# Designing a minibinder around a proline on secondary thiamine-phosphate synthase

A proline ring sits near the start of a helix on the bacterial secondary thiamine-phosphate synthase, offering a small, rigid, nonpolar surface. Around it lie another proline, a leucine, tyrosines and several charged side chains. An 84-residue helical minibinder is modelled against this site. All structures and binding effects described here are inferred by computation, not observed in experiments.

Target sequence: MNWYKDTLTIRTHGKGLYPFTPLVTERLRRWGAREGLCCLYVQHTSASLVISENYDPTAKMDLETFMERLVPENQTWFRHTLEGADDSPSHIRAMLTQPSLTIPIDDGALSLGTWQGIYLFEHRNHPQARSVLLRVLDV

Starting binder: SYEEEIDELSDKDVYDMLADYYYFVAMGYWKKGNDKLGDKYAKEMEEMMEMDDKELRKLAKKNLVTDVMRRLVEIYAKAARARR

The two are predicted to dock like this:
Amino acid sequence: MNWYKDTLTIRTHGKGLYPFTPLVTERLRRWGAREGLCCLYVQHTSASLVISENYDPTAKMDLETFMERLVPENQTWFRHTLEGADDSPSHIRAMLTQPSLTIPIDDGALSLGTWQGIYLFEHRNHPQARSVLLRVLDV
Amino acid sequence: SYEEEIDELSDKDVYDMLADYYYFVAMGYWKKGNDKLGDKYAKEMEEMMEMDDKELRKLAKKNLVTDVMRRLVEIYAKAARARR
């Protein structure tokens, strides 16, 4: 049984979905992980993880547009306002999505369906460096 | 031209388009059993995340030799026009 560790740095350039599945797959191949669990964990309160369609880019554009419409900035009921107009919305958007993903590893590959990709969802308007913990249990 | 379409895209659109490009190319090579090229393009995807906007635009234009990049330019240009 092997325990593999890395931290992926995803550099973002504003709000949106950032695919990074190939980075994870390359690590599994590098380590020779065959069977087990892949855990991803975002170490931030203003970014999150999503599994979504990896084929038609317009699918992610619809998700991005939907989130902009769902959680606009400057709502009159916001009390947390001292960290910029995008900060309170970023926490809400993170709450509506996930801080972590657990993906099985079978036969040396992530057990993703054909159309599933791994995305970091950036909720802040400015460039960020986002730390995603990668933890792989190879049984 | 495709180069002119890239010039009219925002910096974020160029970044997103390149991220999709490397995603599709790497996954495509792995699916075909070409593990060397899949790994190569995954590493290039990681490297592009460190590039500035000028470097990214140059990289996008360099990859116009591929059908994948040309298709992505069409998709992103159409989406950018629809947002106006």

The binder's second and third helices flank target Pro22, while its fifth reaches target Pro57 and Met61. Each round makes substitutions in the parent, the best design so far, and is compared with it.

## Round 1: D35N

D35N leaves predicted binding unchanged. In the binder's third helix, Asp35 forms a salt bridge with target Arg29, whereas Asn35 makes a hydrogen bond to it. The charge appears dispensable, perhaps because binder Asp39 also pairs with that arginine. The starting design remains the parent.

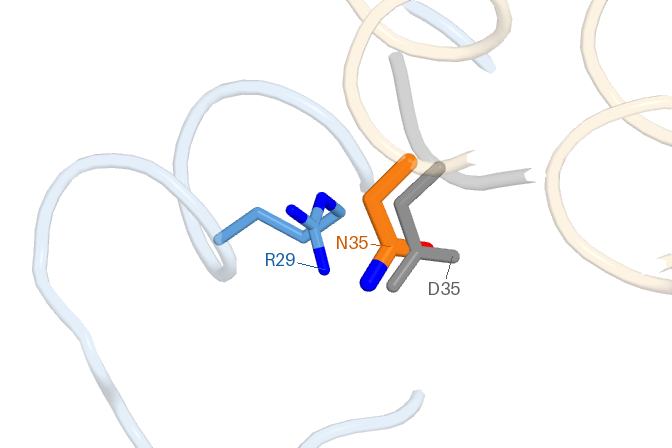
D35N beside target Arg29, with the old side chain in gray, the new one in orange and the target in blue. The close-ups each come from a single predicted structure, whose polar contacts are dashed; only those that persist from model to model count as bonds in the text.

## Round 2: D16N+D35N+K43R

With D16N+D35N+K43R, computed binding goes up, and this design becomes the parent. Asp16, in the second helix, pairs with target Lys60 but lies near the like-charged Glu64. Asn16 gives up both interactions and rests against target Tyr18. Asn35 still touches target Arg29, while Arg43, in the third helix, adds a salt bridge to its contact with target Glu26.

Since D35N alone is neutral, relief of repulsion at position 16 or better charge pairing at 43 is a plausible cause, but their effects cannot be separated.

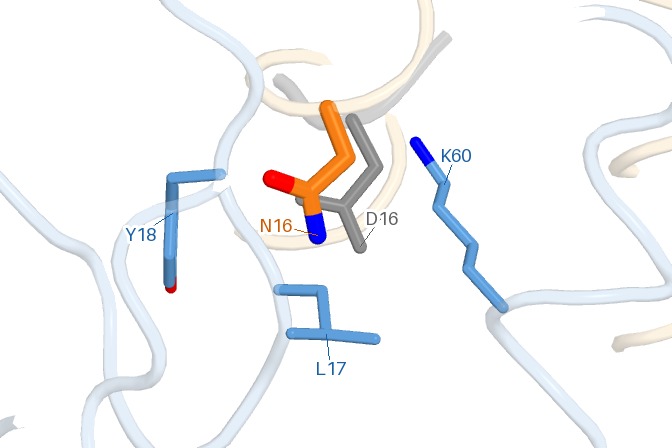
D16N with target Leu17, Tyr18 and Lys60.

## Round 3: A42D

A42D is predicted to be deleterious and is discarded. Ala42, in the third helix, fits against target Pro22 and Glu26. Aspartate only grazes target Pro22, Thr25 and Arg29, and the binder moves, breaking the hydrogen bonds from its Lys12 and Tyr15 to the target backbone. The larger side chain probably lacks room, and its charge may clash with Glu26.

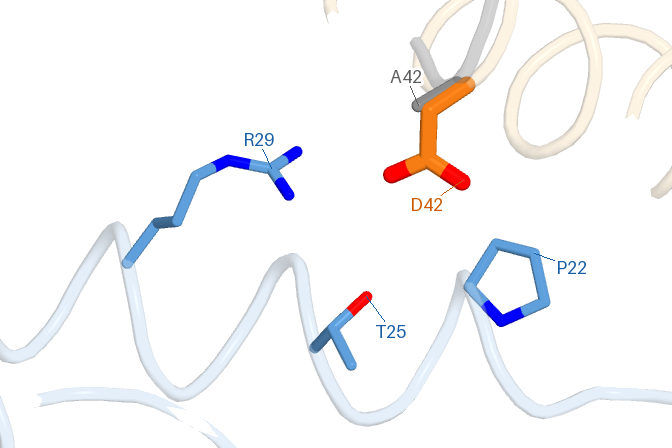
A42D with target Pro22, Thr25 and Arg29, the old binder superimposed on the new placement.

## Round 4: D20A

Predicted binding is unchanged by D20A, so the parent stays. Alanine removes the salt bridge from Asp20, in the second helix, to target Lys60, and binder Tyr76 also loses its hydrogen bond to that lysine. Binder Tyr23 gains a hydrogen bond to target Thr21, which may compensate.

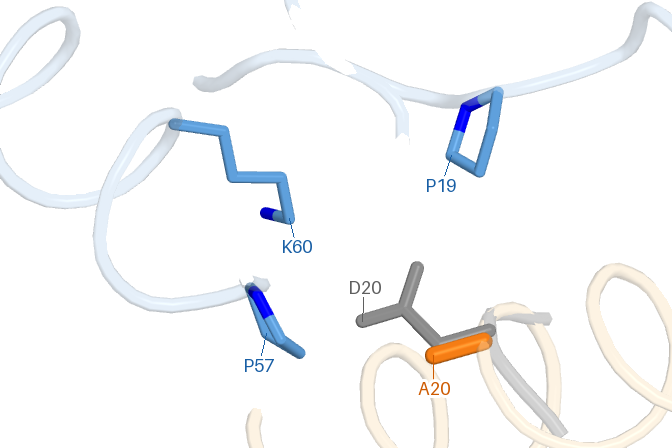
D20A with target Pro19, Pro57 and Lys60.

## Round 5: Y15L

Y15L is predicted to be neutral and is not kept. Tyr15, in the second helix, hydrogen-bonds to the backbone of target Arg11 and lies against His13 and Tyr18. Leucine lacks the hydroxyl but touches all of these residues and Thr12, suggesting that nonpolar coverage can stand in for the bond.

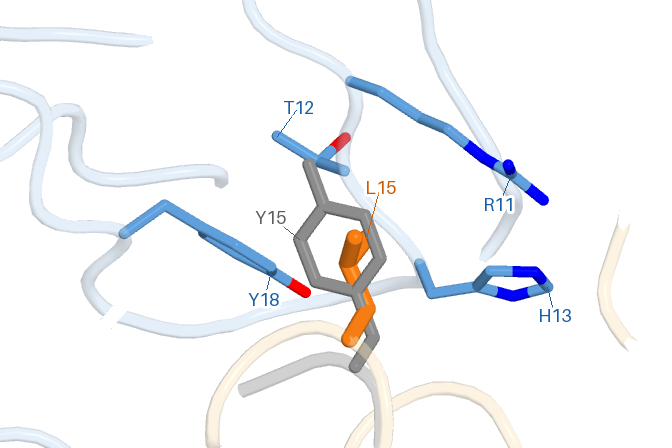
Y15L among target Arg11, Thr12, His13 and Tyr18.

## Round 6: W30Y

W30Y improves predicted binding and is carried forward in the new parent. Trp30, in the second helix, spreads across target Pro22, Thr25, Glu26 and Arg29. Tyrosine touches only Thr25 and Arg29, but binder Met27 now reaches target Thr21 and Pro22, and binder Asp39 meets target Glu26. The smaller ring may let its neighbors settle closer, so judge a substitution by its surroundings as well as its own contacts.

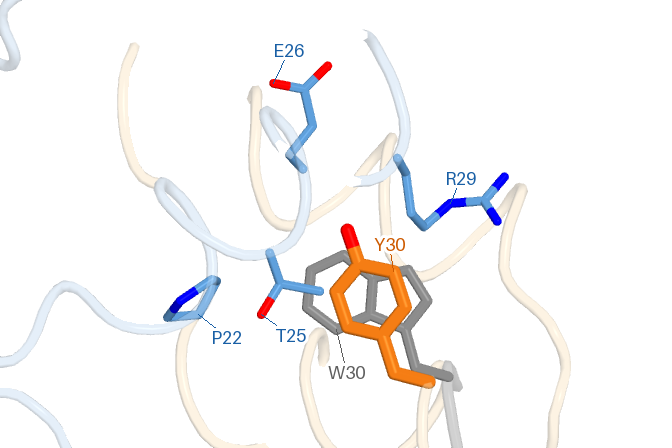
W30Y with target Pro22, Thr25, Glu26 and Arg29.

## Round 7: Y76R

Computed binding holds steady with Y76R, and the parent is retained. Tyr76, in the fifth helix, covers target Pro57 and Met61 and hydrogen-bonds to Lys60. Arginine keeps only the Met61 contact and brings positive charge near Lys60. The contacts do not explain why this is tolerated.

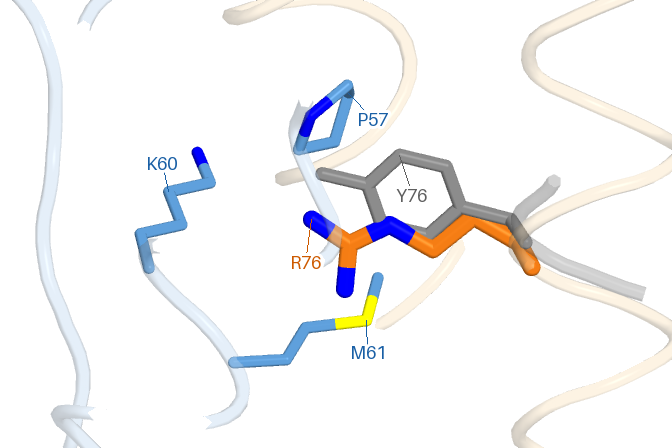
Y76R with target Pro57, Lys60 and Met61.

## Round 8: F24Y

F24Y makes no appreciable difference to predicted binding and is set aside. Phe24, in the second helix, lies against target Asn54 and Tyr55. Tyrosine trades the Asn54 contact for Pro57 and hydrogen-bonds to the Tyr55 backbone. A new hydrogen bond must repay the cost of shedding water, which may explain the even exchange.

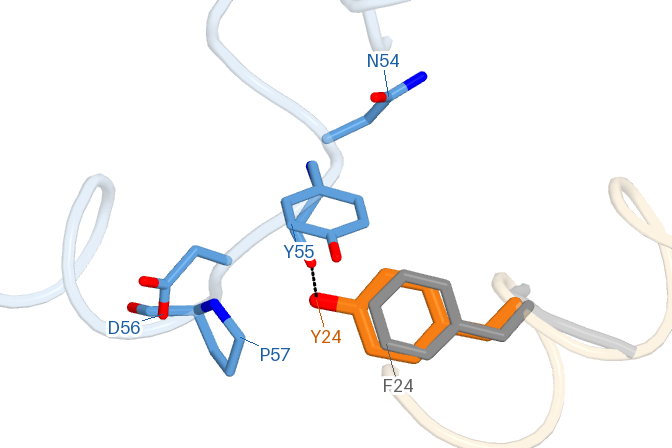
F24Y beside target Asn54, Tyr55, Asp56 and Pro57.

## Round 9: A19V+D39E+E46D

Computed binding goes down with A19V+D39E+E46D, which is dropped. Val19, in the second helix, touches target Pro19 as alanine does. In the third helix, Asp46 preserves the contact with target Leu23 and the salt bridge to Arg27, but Glu39 loses the bridge to target Arg29. Binder Tyr23 and Met45 also lose touch with target Thr21 and Pro19, respectively. Even conservative changes alter reach, though no single one can be blamed here.

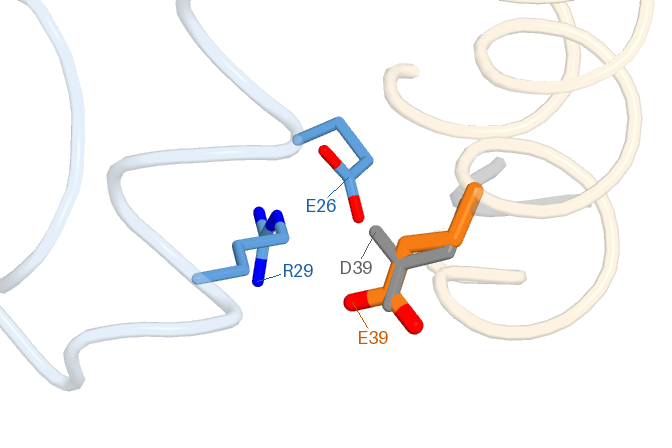
D39E with target Glu26 and Arg29.

## Round 10: D20A+Y30Q+E46Q

D20A+Y30Q+E46Q sharply reduces predicted binding, so the parent stands. Ala20 again gives up the salt bridge to target Lys60. Gln30 replaces the ring's contacts on target Thr25 and Arg29 with a hydrogen bond to Thr25. Gln46 exchanges a salt bridge to target Arg27 for a hydrogen bond and leaves Leu23. D20A is neutral in an earlier parent, which points toward the glutamines or the accumulated losses.

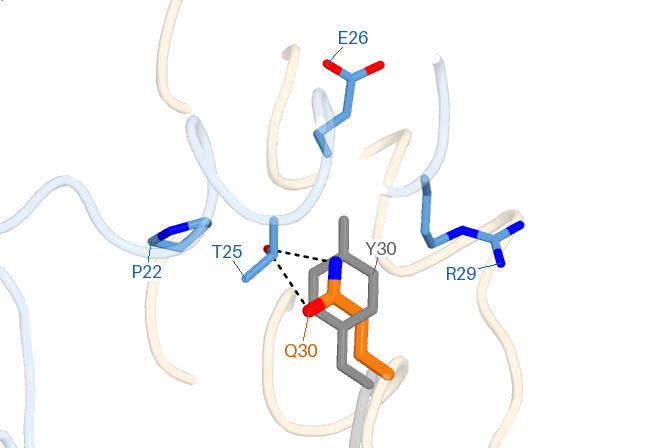
Y30Q with target Pro22, Thr25, Glu26 and Arg29.

## Round 11: N35Y

For N35Y, predicted binding is unchanged, as is the parent. Tyrosine leans on target Arg29 just as asparagine does. With acid, amide and aromatic side chains all tolerated, binder position 35 seems undemanding.

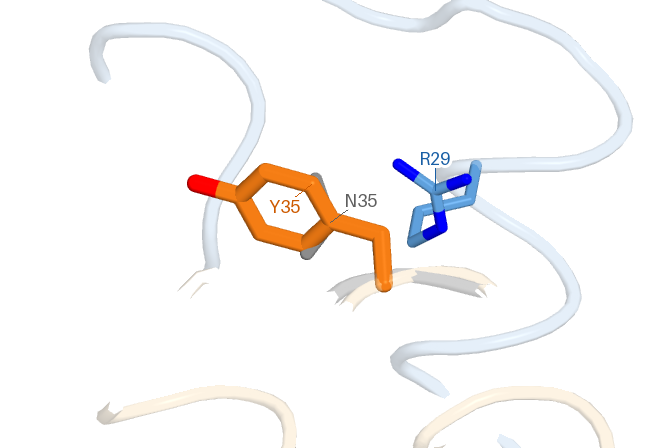
N35Y beside target Arg29.

## Round 12: M27I+A42L+R43K

M27I+A42L+R43K is predicted to be strongly deleterious and is discarded. The binder changes position, and its Lys12 and Tyr15 lose their hydrogen bonds to the target backbone. Ile27 leaves target Thr21 and Pro22 for Trp115, while Leu42 makes no lasting contact. Lys43 loses target Glu26 and ends up near the like-charged Arg29. Any of these changes could be a consequence of the movement rather than its cause.

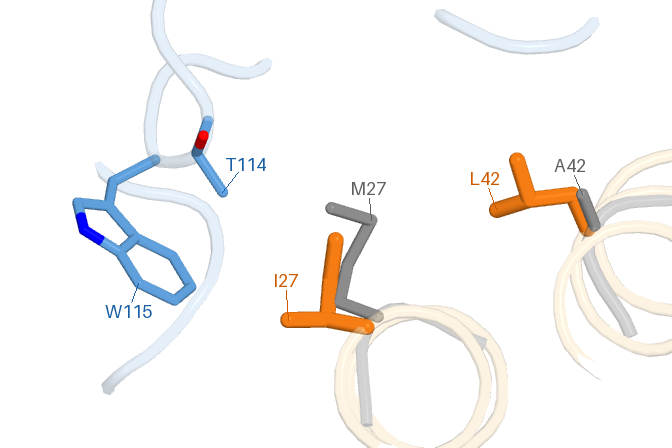
M27I and A42L with target Thr114 and Trp115, the old binder superimposed on the new placement.

## Round 13: Y22W+Y30F+M45Y

Predicted binding is reduced by Y22W+Y30F+M45Y, and the parent is kept. Binder position 22, in the second helix, has no stable target contact with either ring. Phe30 retains target Thr25 and Arg29 and adds Pro22. Met45, in the third helix, spans target Pro19, Pro22 and Leu23, whereas Tyr45 loses Pro22 and hydrogen-bonds to the Pro19 backbone. Flexible methionine may fit this surface better, but its effect is not isolated.

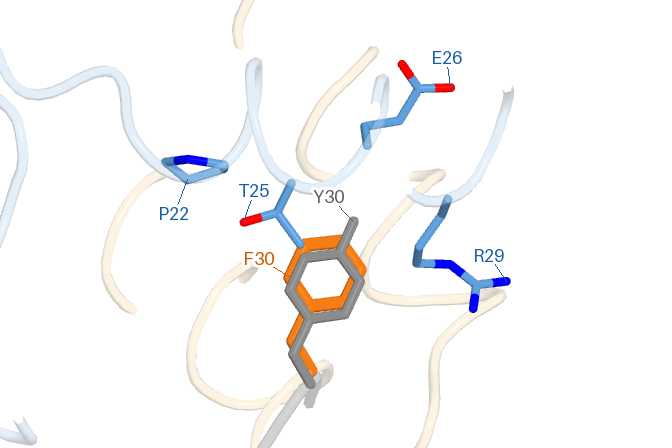
Y30F with target Pro22, Thr25, Glu26 and Arg29.

## Round 14: A42I

With A42I, computed binding goes down steeply, so alanine stays. Isoleucine still touches target Pro22 and Glu26, and those contacts alone do not explain the loss. Farther away, binder Lys12 lets go of target His13 and the Lys15 backbone, turning to Tyr18 and Glu64. The branched side chain may act as a wedge that disturbs distant contacts.

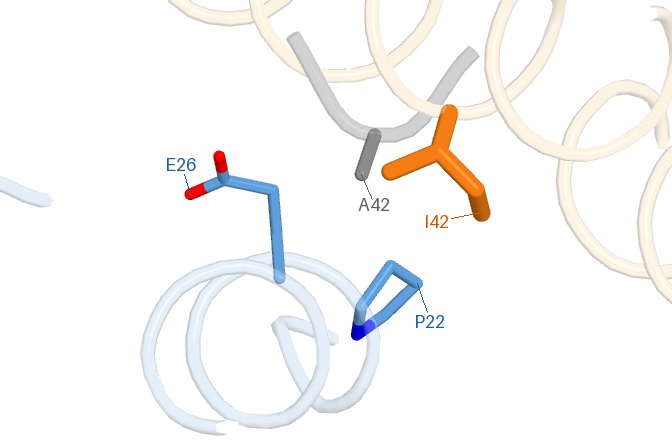
A42I against target Pro22 and Glu26.

## Round 15: A42L

A42L greatly reduces predicted binding and is also dropped. Leucine loses alanine's contacts with target Pro22 and Glu26 as the binder is displaced, and the hydrogen bonds from binder Lys12 and Tyr15 break again. This substitution alone could therefore account for round 12. Aspartate, isoleucine and leucine all exceed alanine in size, making limited space the simplest shared explanation.

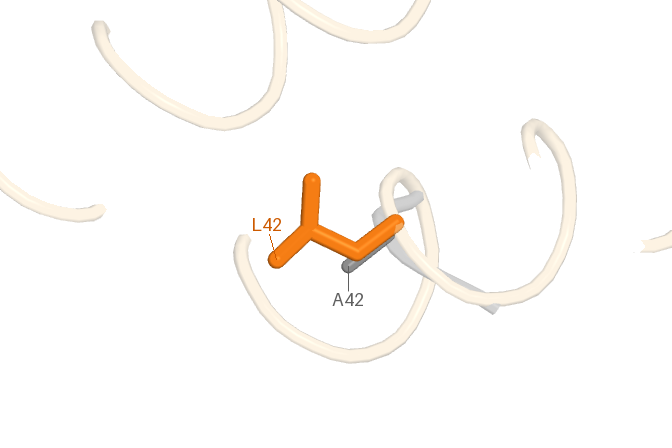
A42L, with the old binder superimposed on the new placement and no target residue near enough to draw.

## Round 16: Y15F

Y15F is predicted to be neutral, leaving the parent in place. Phenylalanine keeps the contacts with target Arg11, His13 and Tyr18 but cannot hydrogen-bond to the Arg11 backbone. Together with Y15L, this suggests that the hydroxyl is optional.

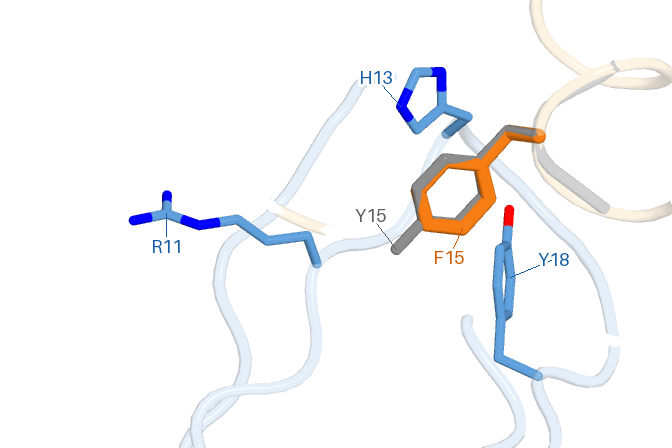
Y15F with target Arg11, His13 and Tyr18.

## Round 17: K31N

Computed binding stays level with K31N, which is not adopted. Lys31, in the second helix, only brushes target Thr114, and asparagine makes no persistent contact, so there is probably little to lose.

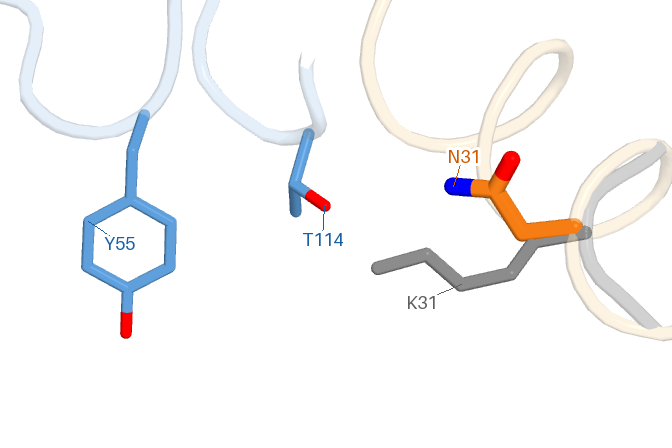
K31N with target Tyr55 and Thr114.

## The final design

The best design comes from round 6 and carries D16N+W30Y+D35N+K43R. Its predicted binding is improved over the start, and its interface is modelled with confidence.

Final binder: SYEEEIDELSDKDVYNMLADYYYFVAMGYYKKGNNKLGDKYAREMEEMMEMDDKELRKLAKKNLVTDVMRRLVEIYAKAARARR

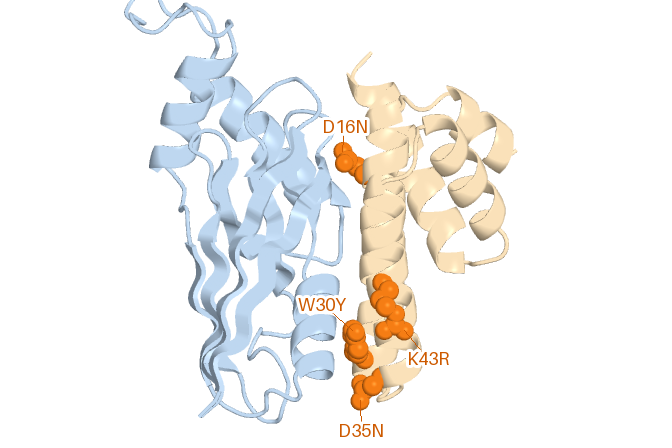
The final complex, with the target in pale blue, the binder in pale orange and side chains that differ from the start as orange spheres.

## What this target wants from a binder

The predictions favor a close, largely nonpolar fit around target Pro19, Pro22 and Leu23, supplied by binder Ala19, Tyr23, Ala26, Met27, Ala42, Met45 and Met49. The clearest preference is for a small residue at binder position 42, where every larger side chain tried reduces predicted binding. At position 30, tyrosine is favored over tryptophan for covering target Thr25 and Arg29.

Around this core, the favored design matches charges: binder Asp39, Arg43, Glu46 and Glu50 pair with target Arg29, Glu26, Arg27 and Arg11, respectively. Neutral Asn16 avoids placing an acid near target Glu64. These preferences are less certain, because they rest on combined substitutions or, for Glu50, on the modelled contact alone.

Binder position 15 accepts aromatic or aliphatic bulk, position 24 accepts phenylalanine or tyrosine, and positions 20, 31, 35 and 76 tolerate the single substitutions tried. Above all, the predictions argue against adding bulk at position 42 or stripping ring contacts and salt bridges at the same time.